# Shaping a nanobody against a Trichomonas vaginalis nucleoplasmin-like protein

The target is a nucleoplasmin-like domain-containing protein from Trichomonas vaginalis, possibly one domain of it: MSVFRMSVQGGQTVPIEFKSFMMVTISKGILLRRPDPSKQVIITIKYTPLPNQTQPQTSETSDILATFEPGKDEVKIENMYYDTMNPKIVVPEGVEIKFEGNFVASESFIDEDEEENDESTETPEDEEDDEFQDEESEA

The starting binder is a 113-residue nanobody: QVQLVESGGGLVQPGRSLRLSCAASGYSYTFAYMAWYRQAPGKQRELVASILVFNRTDYADSVKGRFTISRDNGKNTVYLQMNSLKPEDTAVYYCNVGVNSYWGQGTQVTVSS

The two are predicted to dock like this:
Amino acid sequence: MSVFRMSVQGGQTVPIEFKSFMMVTISKGILLRRPDPSKQVIITIKYTPLPNQTQPQTSETSDILATFEPGKDEVKIENMYYDTMNPKIVVPEGVEIKFEGNFVASESFIDEDEEENDESTETPEDEEDDEFQDEESEA
Amino acid sequence: QVQLVESGGGLVQPGRSLRLSCAASGYSYTFAYMAWYRQAPGKQRELVASILVFNRTDYADSVKGRFTISRDNGKNTVYLQMNSLKPEDTAVYYCNVGVNSYWGQGTQVTVSS
């Protein structure tokens, strides 16, 4: 497991760089600069949702990643993105922000976690897991 | 540039099996989401099976119990084991990684007596 940190200066749309990791959790946003202290700052994220049987083709969408109310320059975030979603953080002009969280590699192999997190999506196949096999690839 | 190459297609009789492979090259890391789609003549491309990190899988109802998707992260390869093949499985099969980002050229599967 590796720490995720990303600092972004405003007016940019910046992709999250996954390198060899397949997933990132974003747990905190820290606003370093705001253009107007009396107004909220909203950070959005663009990403392509994973396809499923109901929507077998998907396209890029936007969601709110973090909202910083006046006087509140640190927020908790509980968002998770896969590399294949191609997530990009959109930072407004005049804003400087830092994000923190963790990258997760597939071979962290949550052996006990052959089970899925039931809440995250649905019920079906999460209990069928063949990621378990690659003890060799970790050498 | 990422290149995807499907293989393992062919002409088989109903009831037989085929195993498709899709190997990715031109990059040095693994994608969390990999999938197989198929397209029969005159029909829209449909999602057949997908696999996510930690082996979370999803299947079309028409193939559930007959097809198995799997992956080898060390080889950046996704597989589709297709058992008990039926004529309605006849299609060009495409692998997809990176969600709309990278597609293979397709491999033909024909199930016919």
């Amino acid at each position: 497991m590796s720490v995720f940190r990303m600092s972004v200066q405003g007016g940019q749309t910046v992709p999250i760089e996954f390198k060899s990791f397949m997933m990132v959790t974003i747990s905190k946003g820290i606003l370093l600069r705001r253009p107007d202290p009396s107004k909220q700052v909203i950070i959005t994220i663009k990403y392509t949702p994973l396809p499923n049987q109901t929507q077998p083709q998907t396209s890029e969408t936007s969601d709110i990643l973090a909202t910083f109310e006046p006087g509140k320059d640190e927020v908790k975030i509980e968002n998770m993105y896969y590399d294949t979603m191609n997530p990009k953080i959109v930072v407004p002009e005049g804003v400087e922000i830092k994000f923190e969280g963790n990258f997760v590699a597939s071979e962290s192999f949550i052996d006990e976690d052959e089970e899925e997190n039931d809440e995250s999506t649905e019920t079906p196949e999460d209990e069928e897991d063949d990621e378990f096999q690659d003890e060799e690839s970790e050498a | 540039q990422v290149q995807l190459v499907e293989s393992g297609g062919g002409l088989v009789q109903p009831g037989r099996s085929l195993r498709l492979s899709c190997a990715a090259s031109g990059y040095s890391y693994t994608f969390a989401y990999m999938a197989w789609y198929r397209q029969a003549p005159g029909k829209q491309r449909e999602l057949v099976a997908s696999i996510l990190v930690f082996n979370r899988t999803d299947y079309a109802d028409s193939v559930k119990g007959r097809f198995t998707i799997s992956r080898d992260n060390g080889k950046n390869t996704v597989y589709l084991q297709m058992n008990s093949l039926k004529p309605e499985d006849t299609a060009v099969y495409y692998c997809n990684v990176g969600v709309n980002s990278y597609w293979g050229q397709g491999t033909q599967v024909t199930v016919s007596s």

The site combines target Met22, Tyr82, Asp83 and Thr84 with a loop carrying Leu50, Pro51, Gln53 and Pro56. The binder meets it with all three antigen-binding loops (CDRs) and part of its framework. Residues are numbered sequentially along each chain, without an antibody numbering scheme.

All structures and binding effects here are model predictions, and none is an experimental finding. Each variant is built on the reference, the best design so far, and compared with it.

## The surface around target Leu50 and Tyr82

The first variant is L52H, in CDR2, where the binder's leucine packs against target Leu50 and Tyr82. With L52H, the binder is predicted to hold the target far less firmly, and no reliable pose emerges. Histidine is polar and flat, so it probably suits this greasy patch less well than leucine.

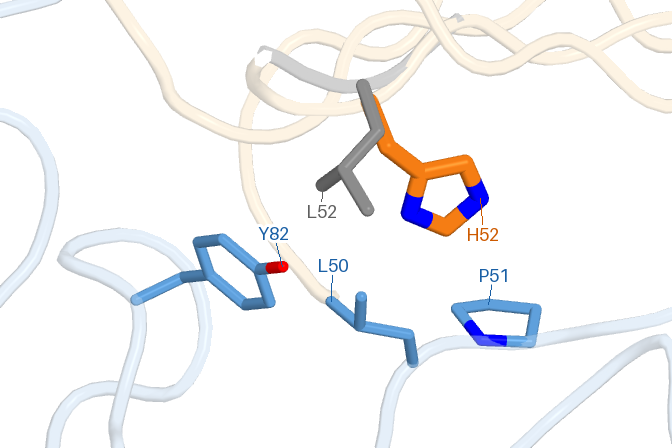
L52H laid onto the reference pose near target Leu50, Pro51 and Tyr82, with the old side chain gray, the new one orange and target residues blue. Throughout, dashed lines are the polar contacts of just the one model drawn; the text counts only contacts that most of the models share.

Y29S/Y33R replaces two CDR1 tyrosines. Binder Tyr29 grazes target Lys19, Ser20 and Asp83, while Tyr33 lies against target Leu50, Pro51 and Thr84. In the model, the pair strongly disfavors binding, and the binder's placement becomes uncertain. Swapping the ring at position 33 for a charge on an uncharged surface is a plausible cause, though the mutations are not separated.

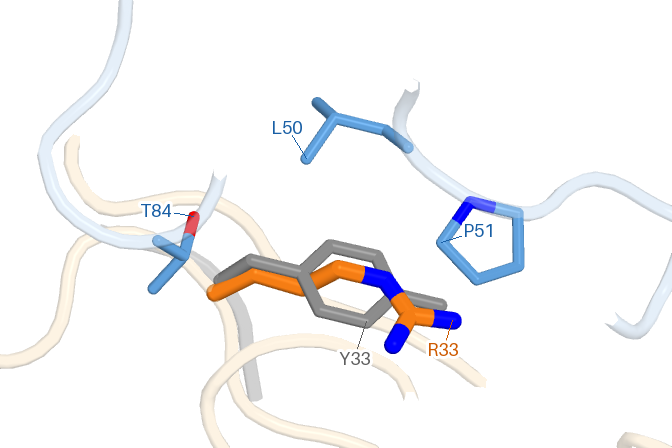
Y33R laid onto the reference pose, with target Leu50, Pro51 and Thr84.

F54Y/N55G/T57I/D58N rewrites much of CDR2. Binder Phe54 brushes target Met23, Asn55 and Thr57 have no steady partner, and Asp58 hydrogen-bonds to target Gln53. This yields a binder expected to grip far less firmly than the reference. With four mutations and no dependable pose, the cause cannot be assigned.

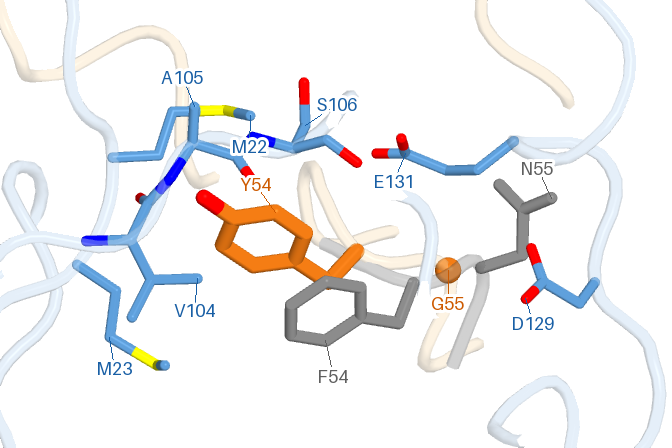
F54Y and N55G laid onto the reference pose, with target Met22, Met23 and Ser106 among the residues drawn.

F54I/D58F again changes the binder's light contact with target Met23 and its hydrogen bond to target Gln53. The predicted effect on binding is a large reduction, with no convincing complex. Phenylalanine cannot make aspartate's hydrogen bond, which may matter, but the isoleucine could also contribute.

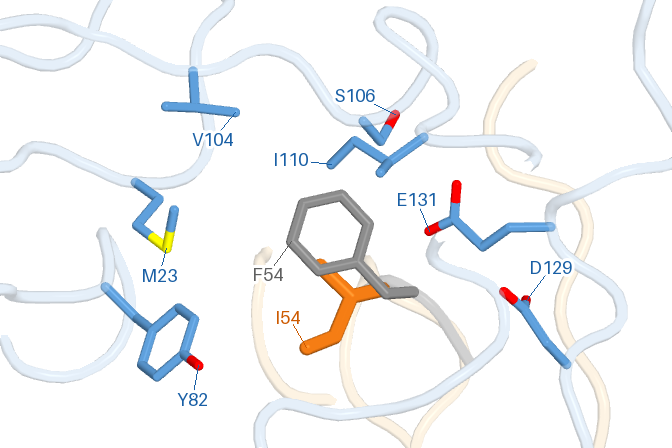
F54I laid onto the reference pose, near target Met23, Tyr82, Val104 and Ser106.

Next comes T30H/L52P/V53I/Y59V. Binder Thr30 rests on target Met22, Leu52 on Leu50 and Tyr82, and Val53 on Met22 and Tyr82, while Tyr59 skims target Gln53. This mutant should, by prediction, bind far less avidly than the reference, and its pose is unresolved. Several packing residues change together, and proline may also distort CDR2.

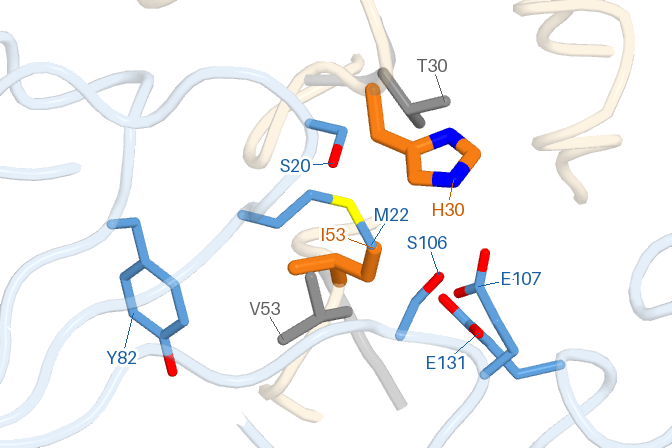
T30H and V53I laid onto the reference pose, near target Ser20, Met22 and Tyr82.

## Where CDR1 meets target Met22 and Asp83

In A32F/N55D, binder Ala32 starts out tucked against target Met22 and Tyr82, its backbone hydrogen-bonded to target Asp83, while Asn55 has no lasting contact. Computed against the reference, the outcome is strongly negative for binding, with no trustworthy pose. A phenyl ring may not fit where the backbone comes so close to the target, although the added charge is another suspect.

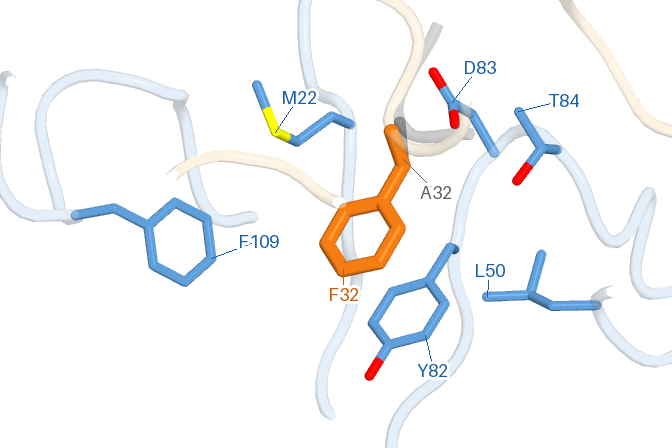
A32F with target Met22, Tyr82, Asp83 and Thr84 among the surrounding residues.

A32L/Y59F changes the same tucked alanine and removes the hydroxyl from binder Tyr59, which lightly touches target Gln53. With these mutations, the modelled binder holds the target much less firmly and finds no clear position. The change at 59 is mild, so crowding at 32 is the likelier explanation.

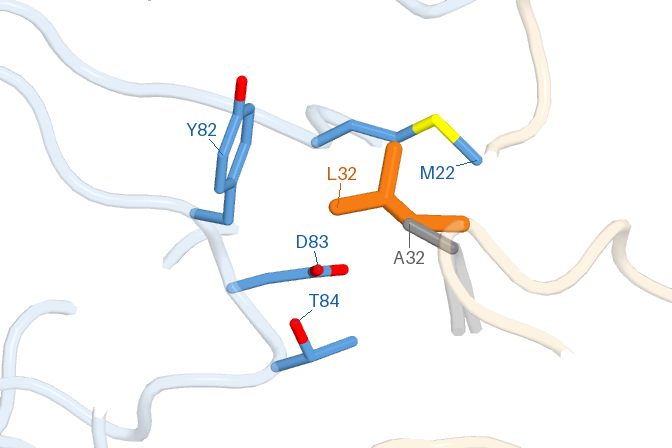
A32L beside target Met22, Tyr82, Asp83 and Thr84.

## CDR2 and its neighbors

V53G removes the binder side chain that packs against target Met22 and Tyr82. The mutation is predicted to favor binding, and this variant becomes the reference. Gly53 only grazes target Phe109, but the whole pose shifts. Binder Tyr33 gains a hydrogen bond to the backbone of target Pro51, and the backbone of binder Leu47 gains one to target Gln53, while Asp58 loses its bond to that glutamine.

Valine may have held the binder in a less favorable seating. The new pose also puts binder Phe54 against target Ser106 and Glu107, and binder Asn55 against target Ile110.

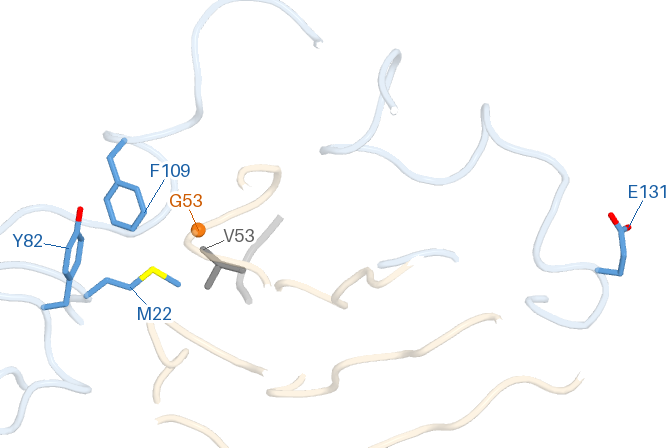
V53G with target Met22, Tyr82, Phe109 and Glu131.

L52H/N55H places histidines where binder Leu52 contacts target Leu50 and Tyr82, and where Asn55 contacts target Ile110. It yields a binder predicted to grip far less firmly than the reference, without a settled pose. This agrees with L52H alone and says little about histidine at 55.

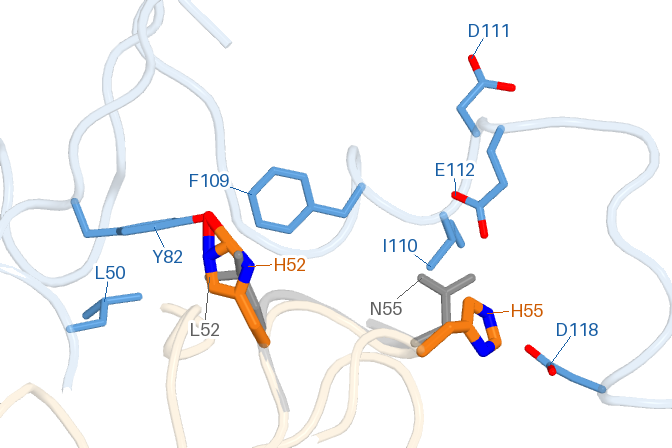
L52H and N55H near target Leu50, Tyr82, Phe109 and Ile110.

Y33K/R56A removes the binder tyrosine that covers target Leu50, Pro51 and Thr84 and bonds to the Pro51 backbone, along with an arginine that brushes target Tyr82. The computed effect on binding is a steep reduction, and no credible pose is found. As with arginine at 33, a flexible charged chain probably replaces the ring poorly, though neither is tested alone.

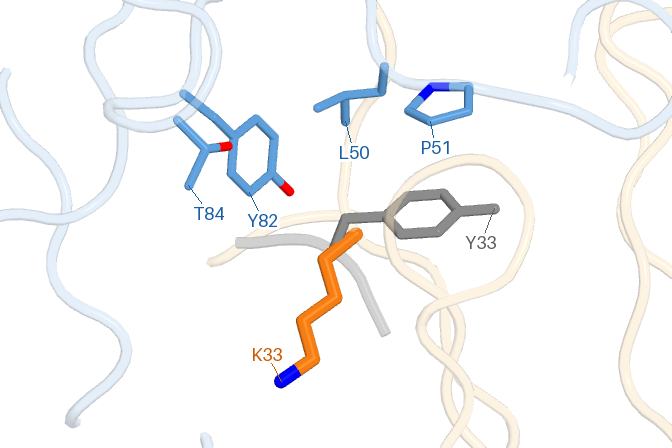
Y33K facing target Leu50, Pro51, Tyr82 and Thr84.

N55G by itself strips away the binder side chain resting on target Ile110. The mutant is expected to bind much less avidly than the reference. Gly55 makes no steady contact, and the pose moves. Binder Phe54 now packs against target Met23 and Tyr82, and Asp58 regains its bond to target Gln53, but the hydrogen bonds that arrived with V53G disappear. Asn55 therefore seems to help maintain that seating, through its contact or by shaping the loop.

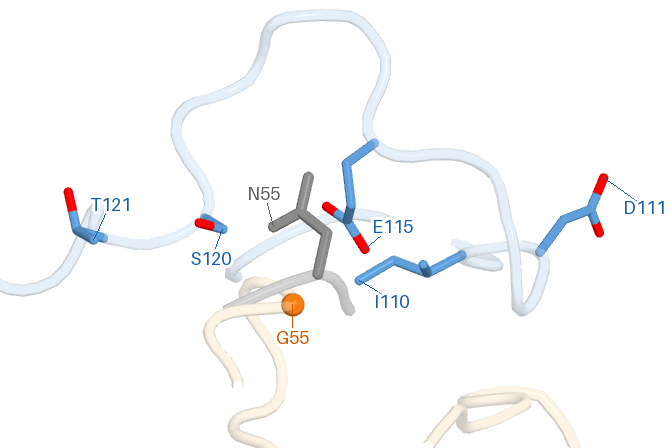
N55G with target Ile110, Asp111 and Glu115 among the residues drawn.

D58Y enlarges a binder residue that now only skims target Gln53. Computed against the reference, it is sharply negative for binding, leaving the pose in doubt. So light a contact does not explain the loss, although an aromatic ring at 58 also features in F54I/D58F and may be hard to accommodate.

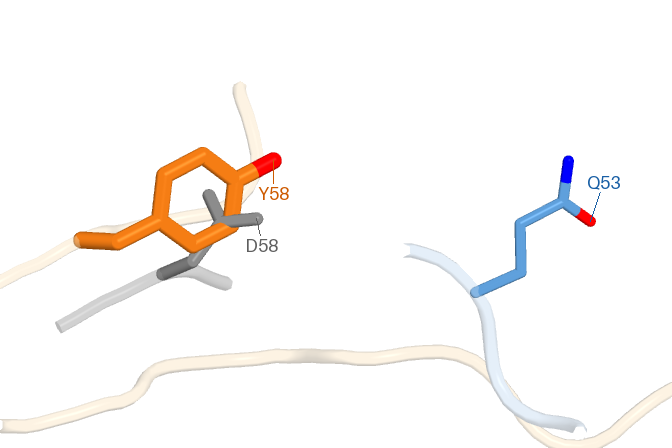
D58Y beside target Gln53.

## The CDR loops around target Asp83 and Thr84

Y29R replaces a binder tyrosine that, in the current pose, lies against target Lys19 and Ser20. With Y29R, the binder is predicted to hold the target far less firmly. Arg29 packs against target Asp83 and forms a salt bridge with it, yet the pose shifts and the backbone of binder Leu47 loses its bond to target Gln53. An attractive local charge pair may come at the expense of the fit elsewhere.

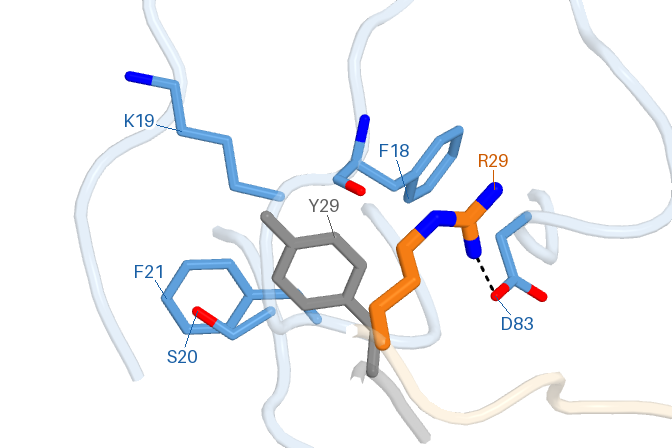
Y29R with target Phe18, Lys19, Ser20, Phe21 and Asp83.

A32R/F54L alters the binder alanine nestled against target Met22, Tyr82 and Asp83, and the phenylalanine on target Ser106 and Glu107. Together they strongly disfavor binding in the model, which offers no firm placement. Every larger residue tried at 32 accompanies a loss, suggesting limited room, though always with a second mutation present.

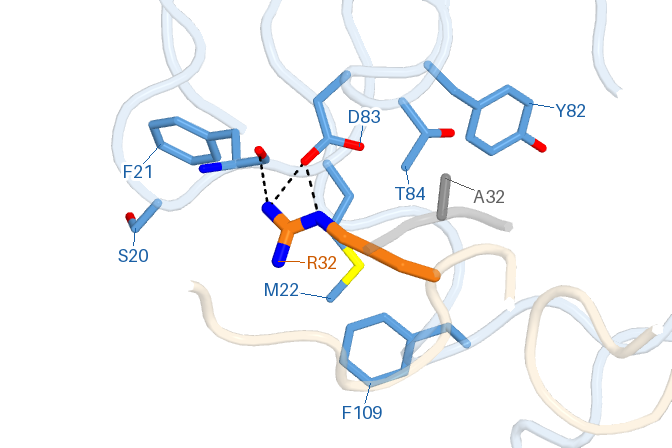
A32R near target Met22, Tyr82, Asp83 and Thr84.

Y29Q/F54Y/G98P/S101T spans all three CDRs. Binder Tyr29 contacts target Lys19 and Ser20, Phe54 contacts target Ser106 and Glu107, and Gly98 and Ser101 have no stable partners. The result is a binder predicted to grip more firmly, and all four mutations enter the reference.

The pose adjusts, with binder Pro98 packing against target Thr48, Leu50, Pro51 and Thr84, and Tyr54 against target Met22 and Ser106. Binder Gln29 only brushes target Lys19 and Asp83, and Thr101 still has no steady contact. Binder Leu52 also reaches target Phe109, and Val99 reaches target Asn86. Proline plausibly adds nonpolar surface and stiffens CDR3, but no single mutation can be credited.

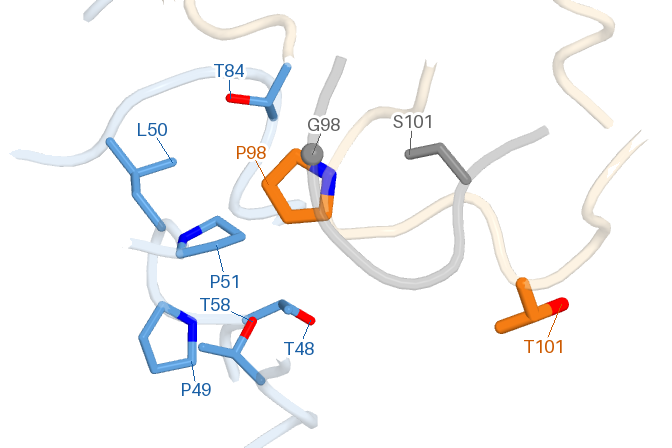
G98P and S101T near target Thr48, Leu50, Pro51 and Thr84.

F31L trades the binder ring lying on target Thr84 for a smaller, branched side chain. Judged against the reference, the predicted effect is a large reduction in binding, with no well-defined pose. Leucine is also hydrophobic, so the ring's size or flat shape probably matters.

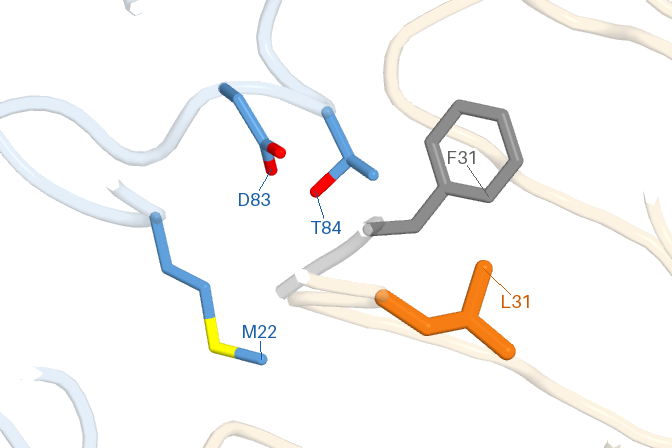
F31L laid onto the reference pose, with target Met22, Asp83 and Thr84.

Q29G/G53T changes two lightly engaged binder residues: Gln29 grazes target Lys19 and Asp83, and Gly53 grazes target Met22 and Phe109. The mutant is predicted to bind more avidly than the reference, and replaces it.

Binder Thr53 packs against target Met22 and Phe109, while Gly29 just skims target Lys19 and Ser20. Binder Tyr27 gains a hydrogen bond to target Asp83, and Tyr54 settles onto target Phe109 and Ile110 as Leu52 leaves Phe109. Threonine is close to the original valine in size, so bulk alone is unlikely to explain the earlier V53G result; polarity or the altered surroundings may count. Glycine at 29 may help Tyr27 approach, but the two contributions are not separated.

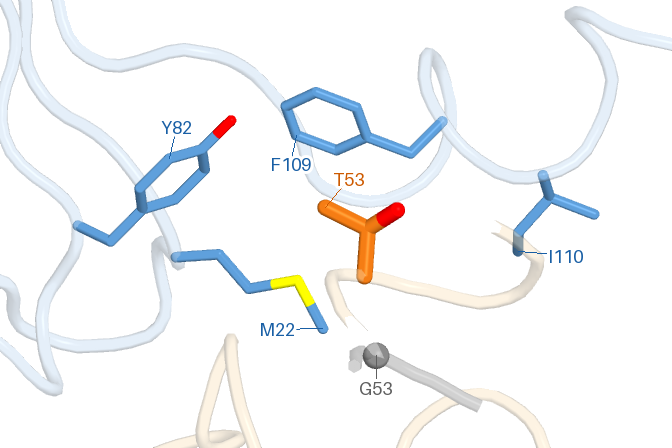
G53T with target Met22, Tyr82, Phe109 and Ile110.

## The whole interface

The best design carries Y29G/V53T/F54Y/G98P/S101T. It is predicted to bind far better than the starting nanobody, and its interface is modelled with confidence.

Its sequence is: QVQLVESGGGLVQPGRSLRLSCAASGYSGTFAYMAWYRQAPGKQRELVASILTYNRTDYADSVKGRFTISRDNGKNTVYLQMNSLKPEDTAVYYCNVPVNTYWGQGTQVTVSS

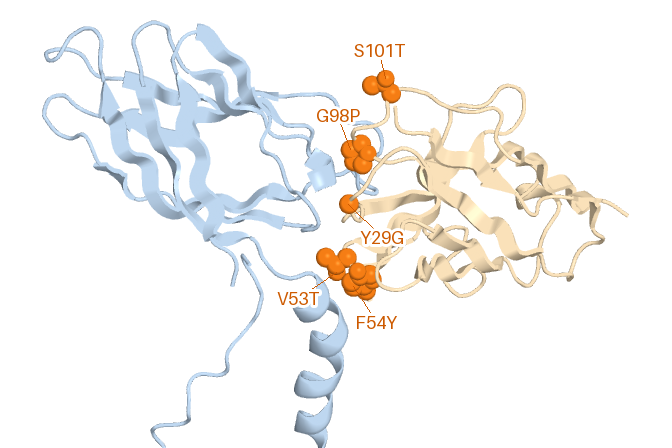
The final complex, with the target pale blue, the binder pale orange and side chains that differ from the start shown as orange spheres.

The predictions favor a largely nonpolar core on the binder: a phenyl ring at 31 on target Thr84, tyrosine at 33 across target Leu50, Pro51 and Thr84, and leucine at 52 on target Leu50 and Tyr82. A small alanine at 32 appears to suit target Met22 and Tyr82 while its backbone bonds to Asp83.

Around this core, the best model places binder Thr53 and Tyr54 against target Met22 and Phe109, with Tyr54 and framework Asn73 on target Ile110. Binder Pro98 and Val99 add compact packing around target Thr84. Hydrogen bonds secure the edges, from binder Tyr27 to target Asp83, and from binder Tyr33, Tyr37 and the Leu47 backbone to the target loop spanning Pro51 to Pro56. Binder position 29 can do without a side chain in this design.

The predictions argue against histidine at binder position 52, leucine at 31, glycine at 55, tyrosine at 58 and arginine at 29, despite its salt bridge. On evidence from combined mutations only, they also discourage bulk at 32 and positive charge at 33.